Substitutions in a nanobody directed at a SpaA pilin-related protein

The target was a SpaA isopeptide-forming pilin-related protein from Prolixibacteraceae.

Target sequence: MKRFNLIAVLTLVLSIWSCTDEEYVKPAPQLQIAVISKYLTPIDGANVTLYNTENDLLMKTDPISTLQTDQAGQALFENLEEQRYFFYVEKDGLDNTSDVAATKNAIETGQRFEVVVKIATPIEY

Starting nanobody, numbered sequentially: EVQLVESGGGLVQAGESLRLSCAASGSTSSIYMMGWYRQPPGKQREGVAAIYNNGIPVYAESVKGRFAISKANAKNTVYLQMNSLRPEDTAVYYCKVDTYYAAYWGQGTQVTVSS

Predicted complex (target, then binder):
């Protein structure tokens, strides 16, 4: 008798909290980067490094994180902030210096922003 | 095990248009990208355009602004609209489907652009 009543009360309380929290929570921004060669072939195992600012990307300082692309050439960054992101992509001496290296605008809560990045022979200064 | 059926090739004059189509059938649930590749006479096969499962297209620089790739998701069919054709676009055009397990190629269709 007492054990059933305690279990029932705990179950009800947990159910109420779960429902309430789900109604008001949007997922943090996400950024999916797909990496492709100049020959339009997906690139598995490319290193994708995110930076907060263009200067940090240029100097390669204070990276946020690095992921490798999967067999479809894709990497997904989760739990991001609402801001622009800058990225360096490289594999086997190729990089994205000749292509896109940043989001156009700040990415938003509840959004998966998707970018396709081509890598090729690096551009030097 | 994906089967590809290509159509739409032919002989045209410079400045004209053609539309290629490629229908995929079989084990299509693992497709993540579909695209078009071409082999010019005496040259290696090169990428032309591809479209990701989410609808994002990519193009070779030589065809940007002239070619358009699109997809009919319900039919697993990809299209290549080729406008302002040039003699340099003459090639055998191949449909390619990329799955998480393997890549599949079509039989190729000839496109010939005369000046």
């Amino acid at each position: 008798m007492k054990r059933f009543n305690l279990i029932a009360v705990l179950t009800l309380v947990l159910s109420i909290w779960s429902c309430t929290d789900e109604e008001y929570v949007k997922p943090a921004p996400q950024l999916q980067i797909a990496v492709i060669s100049k020959y339009l072939t997906p690139i598995d195992g490319a290193n994708v490094t995110l930076y907060n600012t263009e200067n940090d990307l240029l100097m390669k300082t204070d990276p946020i994180s690095t992921l490798q692309t999967d067999q479809a050439g894709q990497a997904l960054f989760e739990n991001l902030e609402e801001q622009r992101y800058f990225f360096y992509v490289e594999k086997d001496g190729l990089d994205n210096t000749s292509d896109v290296a940043a989001t156009k605008n700040a990415i938003e809560t509840g959004q998966r922003f998707e970018v396709v990045v081509k890598i090729a022979t690096p551009i030097e200064y | 095990e994906v089967q590809l059926v290509e159509s739409g090739g032919g002989l045209v004059q410079a400045g004209e248009s053609l539309r290629l189509s490629c229908a995929a059938s079989g084990s299509t649930s693992s497709i993540y990208m579909m695209g078009w590749y071409r082999q010019p006479p005496g040259k290696q096969r090169e990428g032309v355009a591809a479209i990701y499962n989410n609808g994002i297209p990519v193009y070779a620089e030589s065809v940007k602004g002239r070619f358009a790739i699109s997809k009919a998701n319900a039919k697993n069919t990809v299209y290549l609209q080729m406008n302002s054709l040039r003699p340099e676009d003459t090639a055998v055009y191949y449909c390619k489907v990329d799955t998480y397990y393997a890549a599949y190629w079509g039989q190729g269709t000839q496109v010939t652009v005369s000046s």

All structures and effects on binding were computed, and none was tested by experiment.

1. Incorporating tyrosine 32 to serine, isoleucine 56 to threonine, valine 58 to proline and tyrosine 100 to aspartate was predicted to reduce affinity greatly against the starting nanobody, the initial reference. Both tyrosines had rested on target Ala72, Tyr32 also on Pro42, and both aliphatic residues on target Val116. The mutant could not be placed reliably, perhaps because so much nonpolar surface was lost.

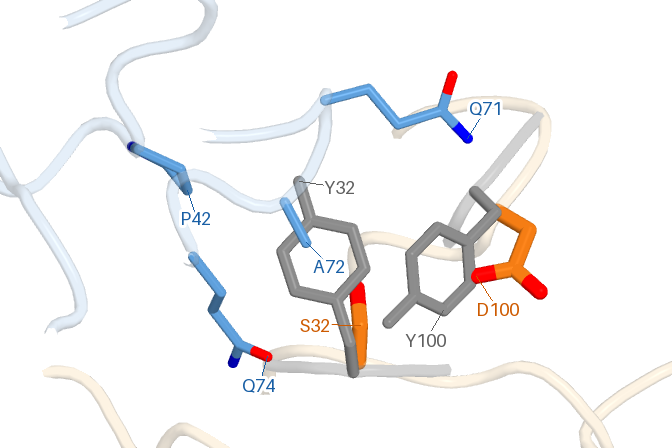
Tyrosine 100 to aspartate and tyrosine 32 to serine, overlaid on the reference pose, with old side chains gray, new ones orange and target Pro42, Gln71 and Ala72 blue. The close-ups each come from a single predicted structure, whose polar contacts are dashed; only those that persist from model to model count as bonds in the text.

2. Given valine 58 to isoleucine and tyrosine 100 to glutamine, the mutant was expected to fall short of the reference in binding. Val58 had fitted against target Leu40 and Val116, and Tyr100 against target Ala72. Crowding by the extra carbon was one possible cause, but the modeled complex was too uncertain to show it.

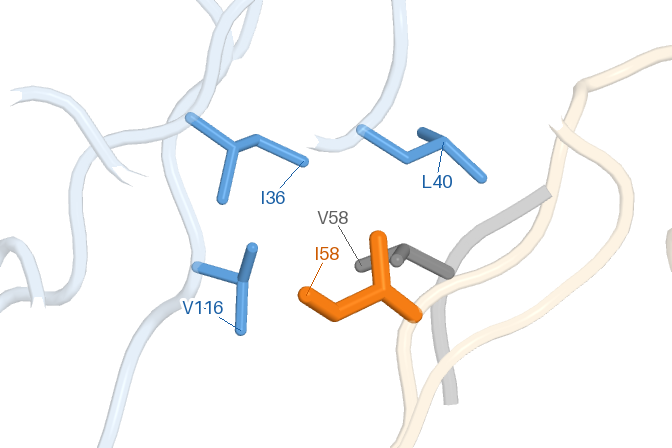
Valine 58 to isoleucine, beside target Ile36, Leu40 and Val116.

3. For predicted binding, asparagine 54 to serine with alanine 103 to aspartate was beneficial. In the CDR2 loop, serine kept the hydrogen bond to target Glu114 while shedding asparagine's packing against it, suggesting that a small hydroxyl sufficed for the carboxylate. Position 103, in CDR3, made no lasting contact in either form. The contacts did not explain the gain, but this mutant became the reference.

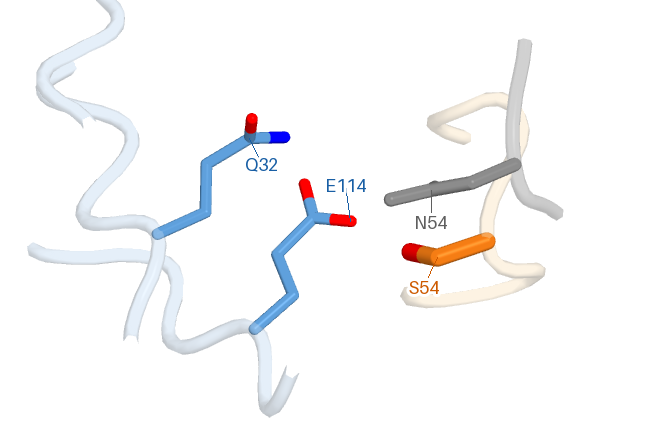
Asparagine 54 to serine, with target Gln32 and Glu114.

4. Incorporating tyrosine 32 to phenylalanine, serine 54 to leucine, tyrosine 59 to phenylalanine and aspartate 98 to serine sharply lowered computed affinity. No dependable complex emerged. Leucine could not reproduce serine's hydrogen bond to target Glu114, a plausible cost. Tyr59 had bonded to target Lys118 through its backbone, and position 32 kept a ring, so the effect of removing those hydroxyls was unclear.

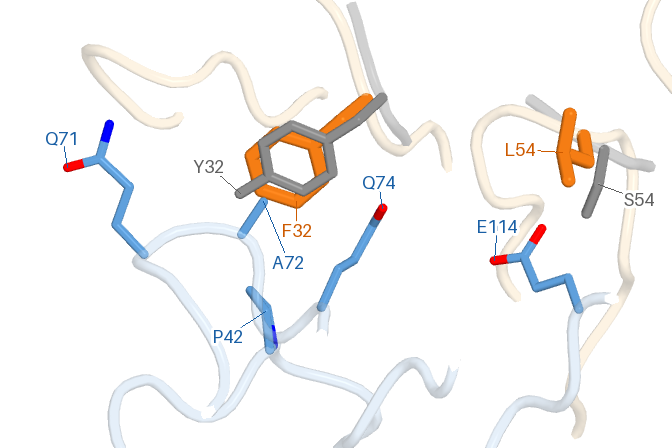
Tyrosine 32 to phenylalanine and serine 54 to leucine, near target Pro42, Ala72 and Glu114.

5. With isoleucine 56 to alanine and tyrosine 100 to proline, the mutant was expected to bind far less well than the reference. Ile56 had lain against target Glu114 and Val116, while Tyr100 had covered target Gln71 and Ala72 and made a backbone hydrogen bond to Gln71. Both side chains shrank, but without a trustworthy pose neither could be blamed.

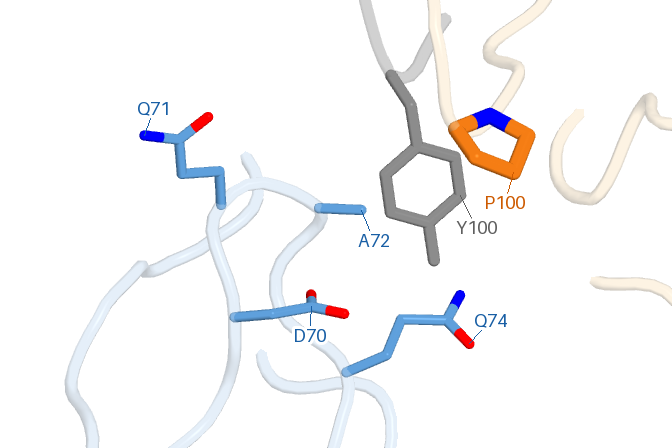
Tyrosine 100 to proline, beside target Asp70, Gln71 and Ala72.

6. As far as modeled binding went, tyrosine 52 to serine with tyrosine 101 to threonine was strongly detrimental. Tyr52 had pressed on Ala34 and Val116 in the target's strands, whereas Tyr101 had no regular partner. Loss of the ring at 52 therefore seemed the likelier cause, although the mutant's orientation remained uncertain.

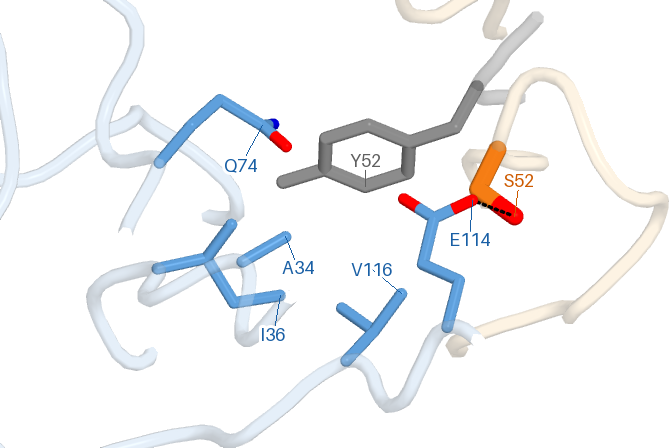
Tyrosine 52 to serine, facing target Ala34, Ile36 and Val116.

7. Introducing aspartate 98 to phenylalanine and tyrosine 100 to proline was predicted to boost affinity, and both were carried forward. Asp98 had only grazed target Pro42, whereas phenylalanine packed against it, as aromatic rings often do with proline. Pro100 gave up tyrosine's packing but kept the backbone bond to target Gln71. Binder Tyr52 also gained a hydrogen bond to the backbone of target Ala72 and contact with Gln74. A ring as large as tyrosine's was evidently dispensable at 100 in this setting.

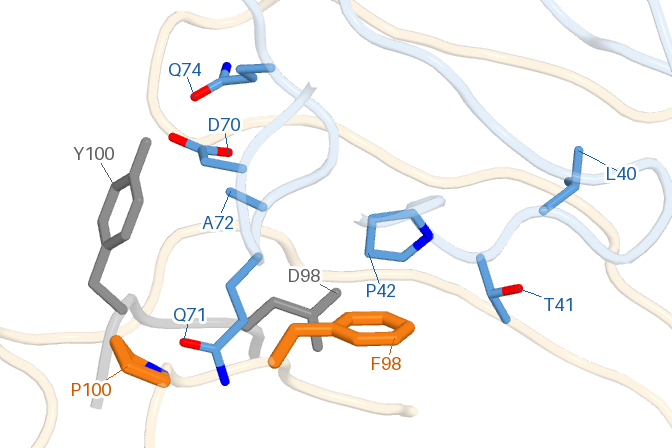
Tyrosine 100 to proline and aspartate 98 to phenylalanine, with target Thr41, Pro42, Gln71 and Ala72.

8. Given serine 30 to glycine and isoleucine 56 to alanine, the mutant was expected to surpass the reference in binding, and it took its place. Position 30 had no persistent contact, and Ala56 merely brushed target Glu114 and Val116, while binder Val58 gained packing on target Leu40. The smaller residue may have let CDR2 settle differently. Ala56 and Pro100, unfavorable together in mutant 5, were now both present, so their effect apparently depended on the surrounding sequence.

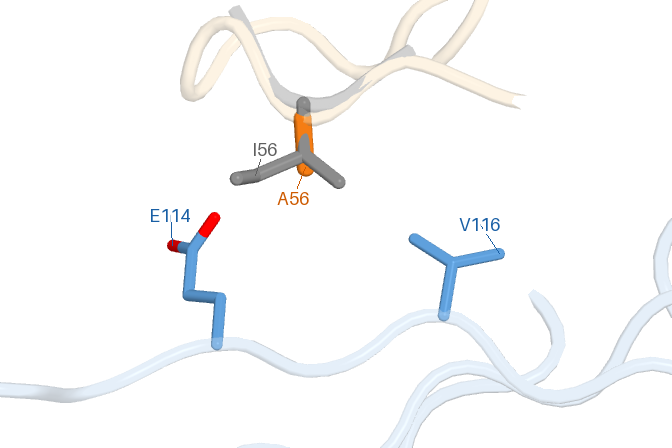
Isoleucine 56 to alanine, next to target Glu114 and Val116.

9. In terms of predicted binding, methionine 33 to leucine with serine 54 to asparagine was detrimental. Leu33 still lay against target Pro42, Asn54 kept the hydrogen bond to target Glu114 and added packing, and binder Glu61 gained a salt bridge to target Lys118. These contacts did not account for the decline, though it agreed with mutant 3 in pointing toward serine at 54.

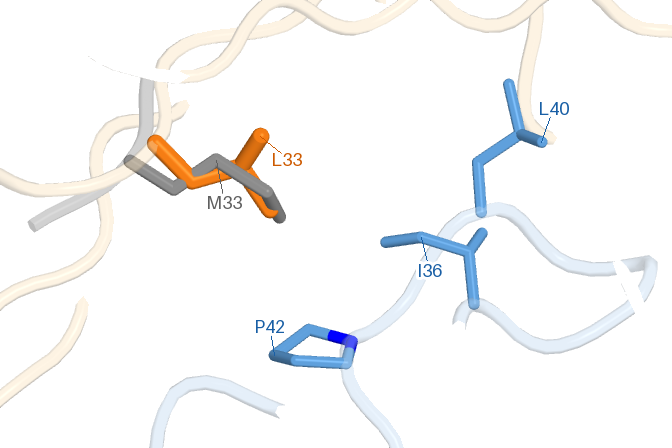
Methionine 33 to leucine, near target Ile36, Leu40 and Pro42.

10. Incorporating tyrosine 32 to leucine, methionine 33 to isoleucine, tyrosine 52 to histidine and alanine 56 to threonine was predicted to cut affinity severely. Both tyrosines had combined packing with hydrogen bonds to the target backbone, Tyr32 at Gln71 and Tyr52 at Ala72. No credible pose was found, but leucine's lack of a polar tip and histidine's shorter reach may have undone those bonds.

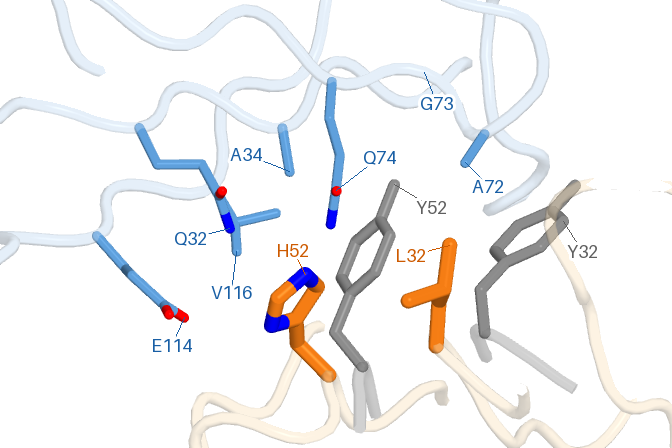
Tyrosine 52 to histidine and tyrosine 32 to leucine, with target Ala34, Ala72 and Gln74.

11. With tyrosine 52 to asparagine and proline 57 to valine, binding was expected to fall far short of the reference. Tyr52 had spanned target Ala34, Ile36 and Gln74, while Pro57 had scarcely reached target Val116. A short amide probably could not cover the same surface, though the mutant's placement was too doubtful to confirm this.

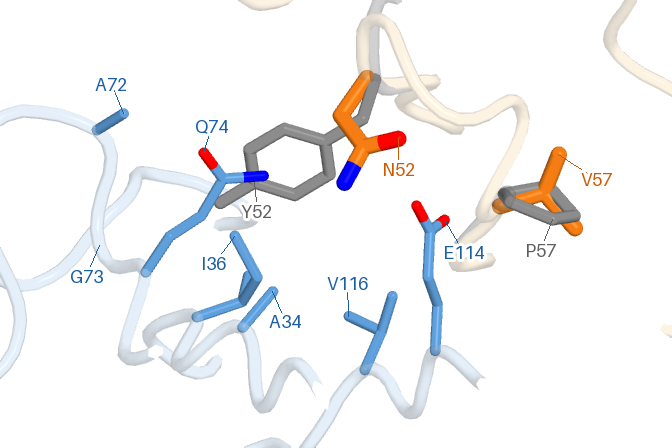
Tyrosine 52 to asparagine and proline 57 to valine, overlaid on the reference pose, near target Ala34, Ile36, Gln74 and Val116.

12. For computed binding, tyrosine 32 to threonine with tyrosine 52 to glutamine was highly detrimental. The two rings had covered target Pro42, Ala72 and the strand surface around Ala34. Both replacements could still form hydrogen bonds, yet no reliable complex resulted, suggesting that polarity could not substitute for tyrosine's shape and length.

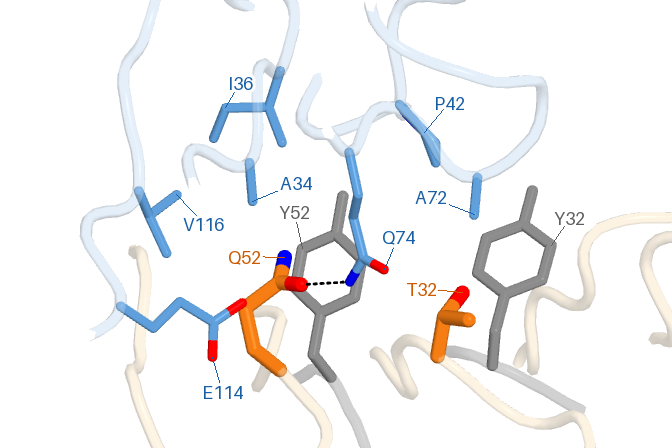
Tyrosine 52 to glutamine and tyrosine 32 to threonine, beside target Ala34, Ile36, Pro42 and Ala72.

13. Introducing alanine 50 to tyrosine and tyrosine 59 to tryptophan greatly reduced predicted affinity. Ala50 had lightly touched target Leu40, and Tyr59 had held target Lys118 through a backbone bond that a larger ring would not obviously improve. The added bulk may not have fitted, but the structure was too uncertain to locate any clash.

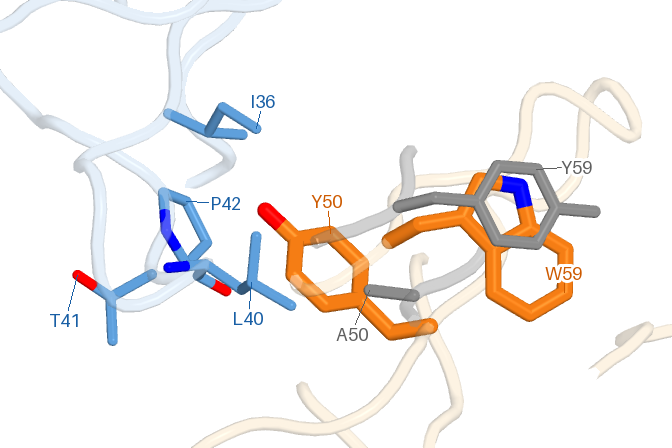
Alanine 50 to tyrosine and tyrosine 59 to tryptophan, with target Ile36, Leu40, Thr41 and Pro42.

14. Given asparagine 53 to serine, proline 57 to lysine, threonine 99 to serine and tyrosine 101 to arginine, the mutant was expected to bind better than the reference, and all four were retained. Lys57 skimmed target Val116 as proline had, Ser99 just reached target Gln71, and the other two made no consistent contact. Binder Tyr52 gained packing on target Ala72. The benefit may have been indirect, through loop shape or added positive charge toward a target that is acidic overall.

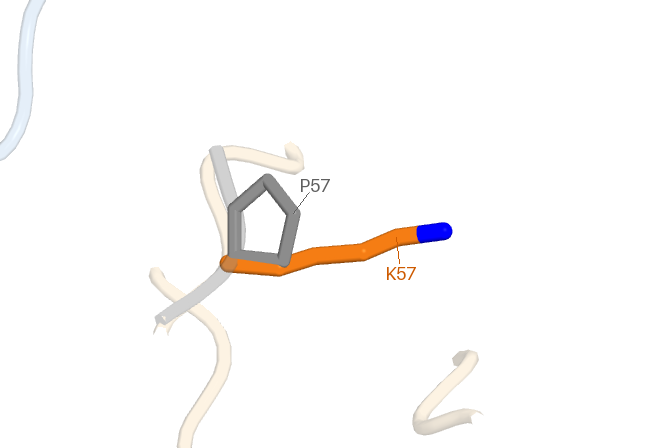
Proline 57 to lysine, with no target residue near enough to be drawn.

15. As far as predicted binding went, tyrosine 52 to proline with valine 58 to alanine was very detrimental. Pro52 rested on target Val116 but lost tyrosine's broad packing and its bond to target Ala72. Ala58 kept only glancing contacts where valine had engaged target Leu40, Val116 and Lys118. Binder Tyr32 also lost its bond to target Gln71, and new packing by binder Tyr32, Met33 and Ser54 evidently did not compensate.

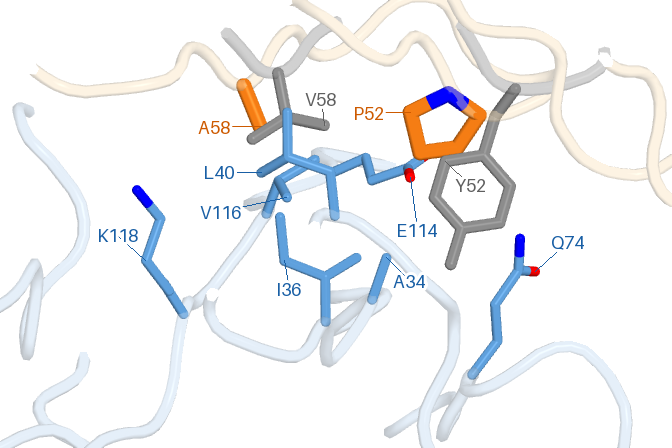
Tyrosine 52 to proline and valine 58 to alanine, facing target Ala34, Leu40, Val116 and Lys118.

16. Incorporating tyrosine 52 to leucine and serine 99 to tyrosine was predicted to reduce affinity steeply. Leu52 only brushed target Ala34, Gln74 and Glu114, and Tyr99 found no stable partner. Binder Tyr32 gained packing on target Pro42 but lost its bond to Gln71, and binder Val58 lost its packing on target Val116 and Lys118. Hydrophobicity alone thus appeared insufficient at 52.

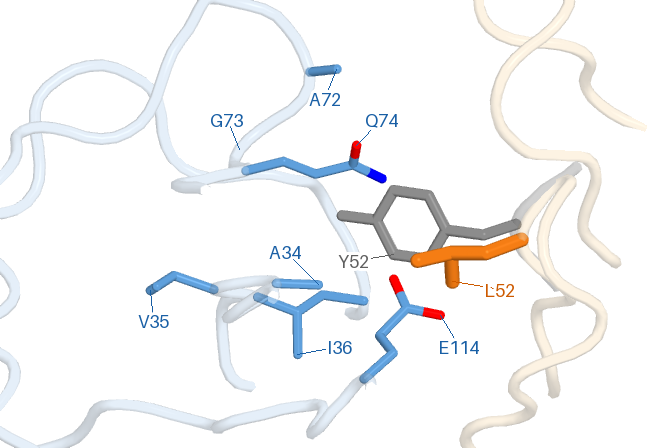
Tyrosine 52 to leucine, with target Ala34, Ala72, Gln74 and Glu114.

The best design was mutant 14, which accumulated the substitutions of mutants 3, 7, 8 and 14 and was predicted, with a confidently modeled interface, to bind far better than the starting nanobody.

Final sequence: EVQLVESGGGLVQAGESLRLSCAASGSTSGIYMMGWYRQPPGKQREGVAAIYSSGAKVYAESVKGRFAISKANAKNTVYLQMNSLRPEDTAVYYCKVFSPRADYWGQGTQVTVSS

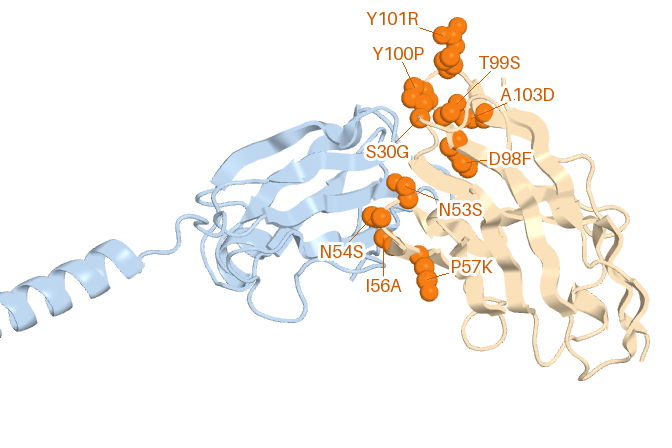
The final complex, with the target pale blue, the nanobody pale orange and side chains that differ from the start as orange spheres.

The predictions favored a binder built around Tyr52, whose ring covered target Ala34, Ile36, Ala72 and Gln74 and which hydrogen bonded to the Ala72 backbone. Binder Tyr32 similarly packed on target Ala72 and bonded to the Gln71 backbone, while framework Tyr37, never varied, did both with target Leu40. Nonpolar side chains completed the core: Met33 and Phe98 against target Pro42, and Val58 against target Leu40, Val116 and Lys118. Beside target Glu114, the favored residues were small, a hydrogen-bonding serine at 54 and, depending on context, alanine at 56. Binder Tyr59 and Pro100 contributed through their backbones, to target Lys118 and Gln71 respectively.

The predictions disfavored every mutant that replaced Tyr32, Tyr52, Met33 or Val58, put leucine at 54, or enlarged positions 50 and 59. Because substitutions always came in groups, each preference for a single position remained an inference.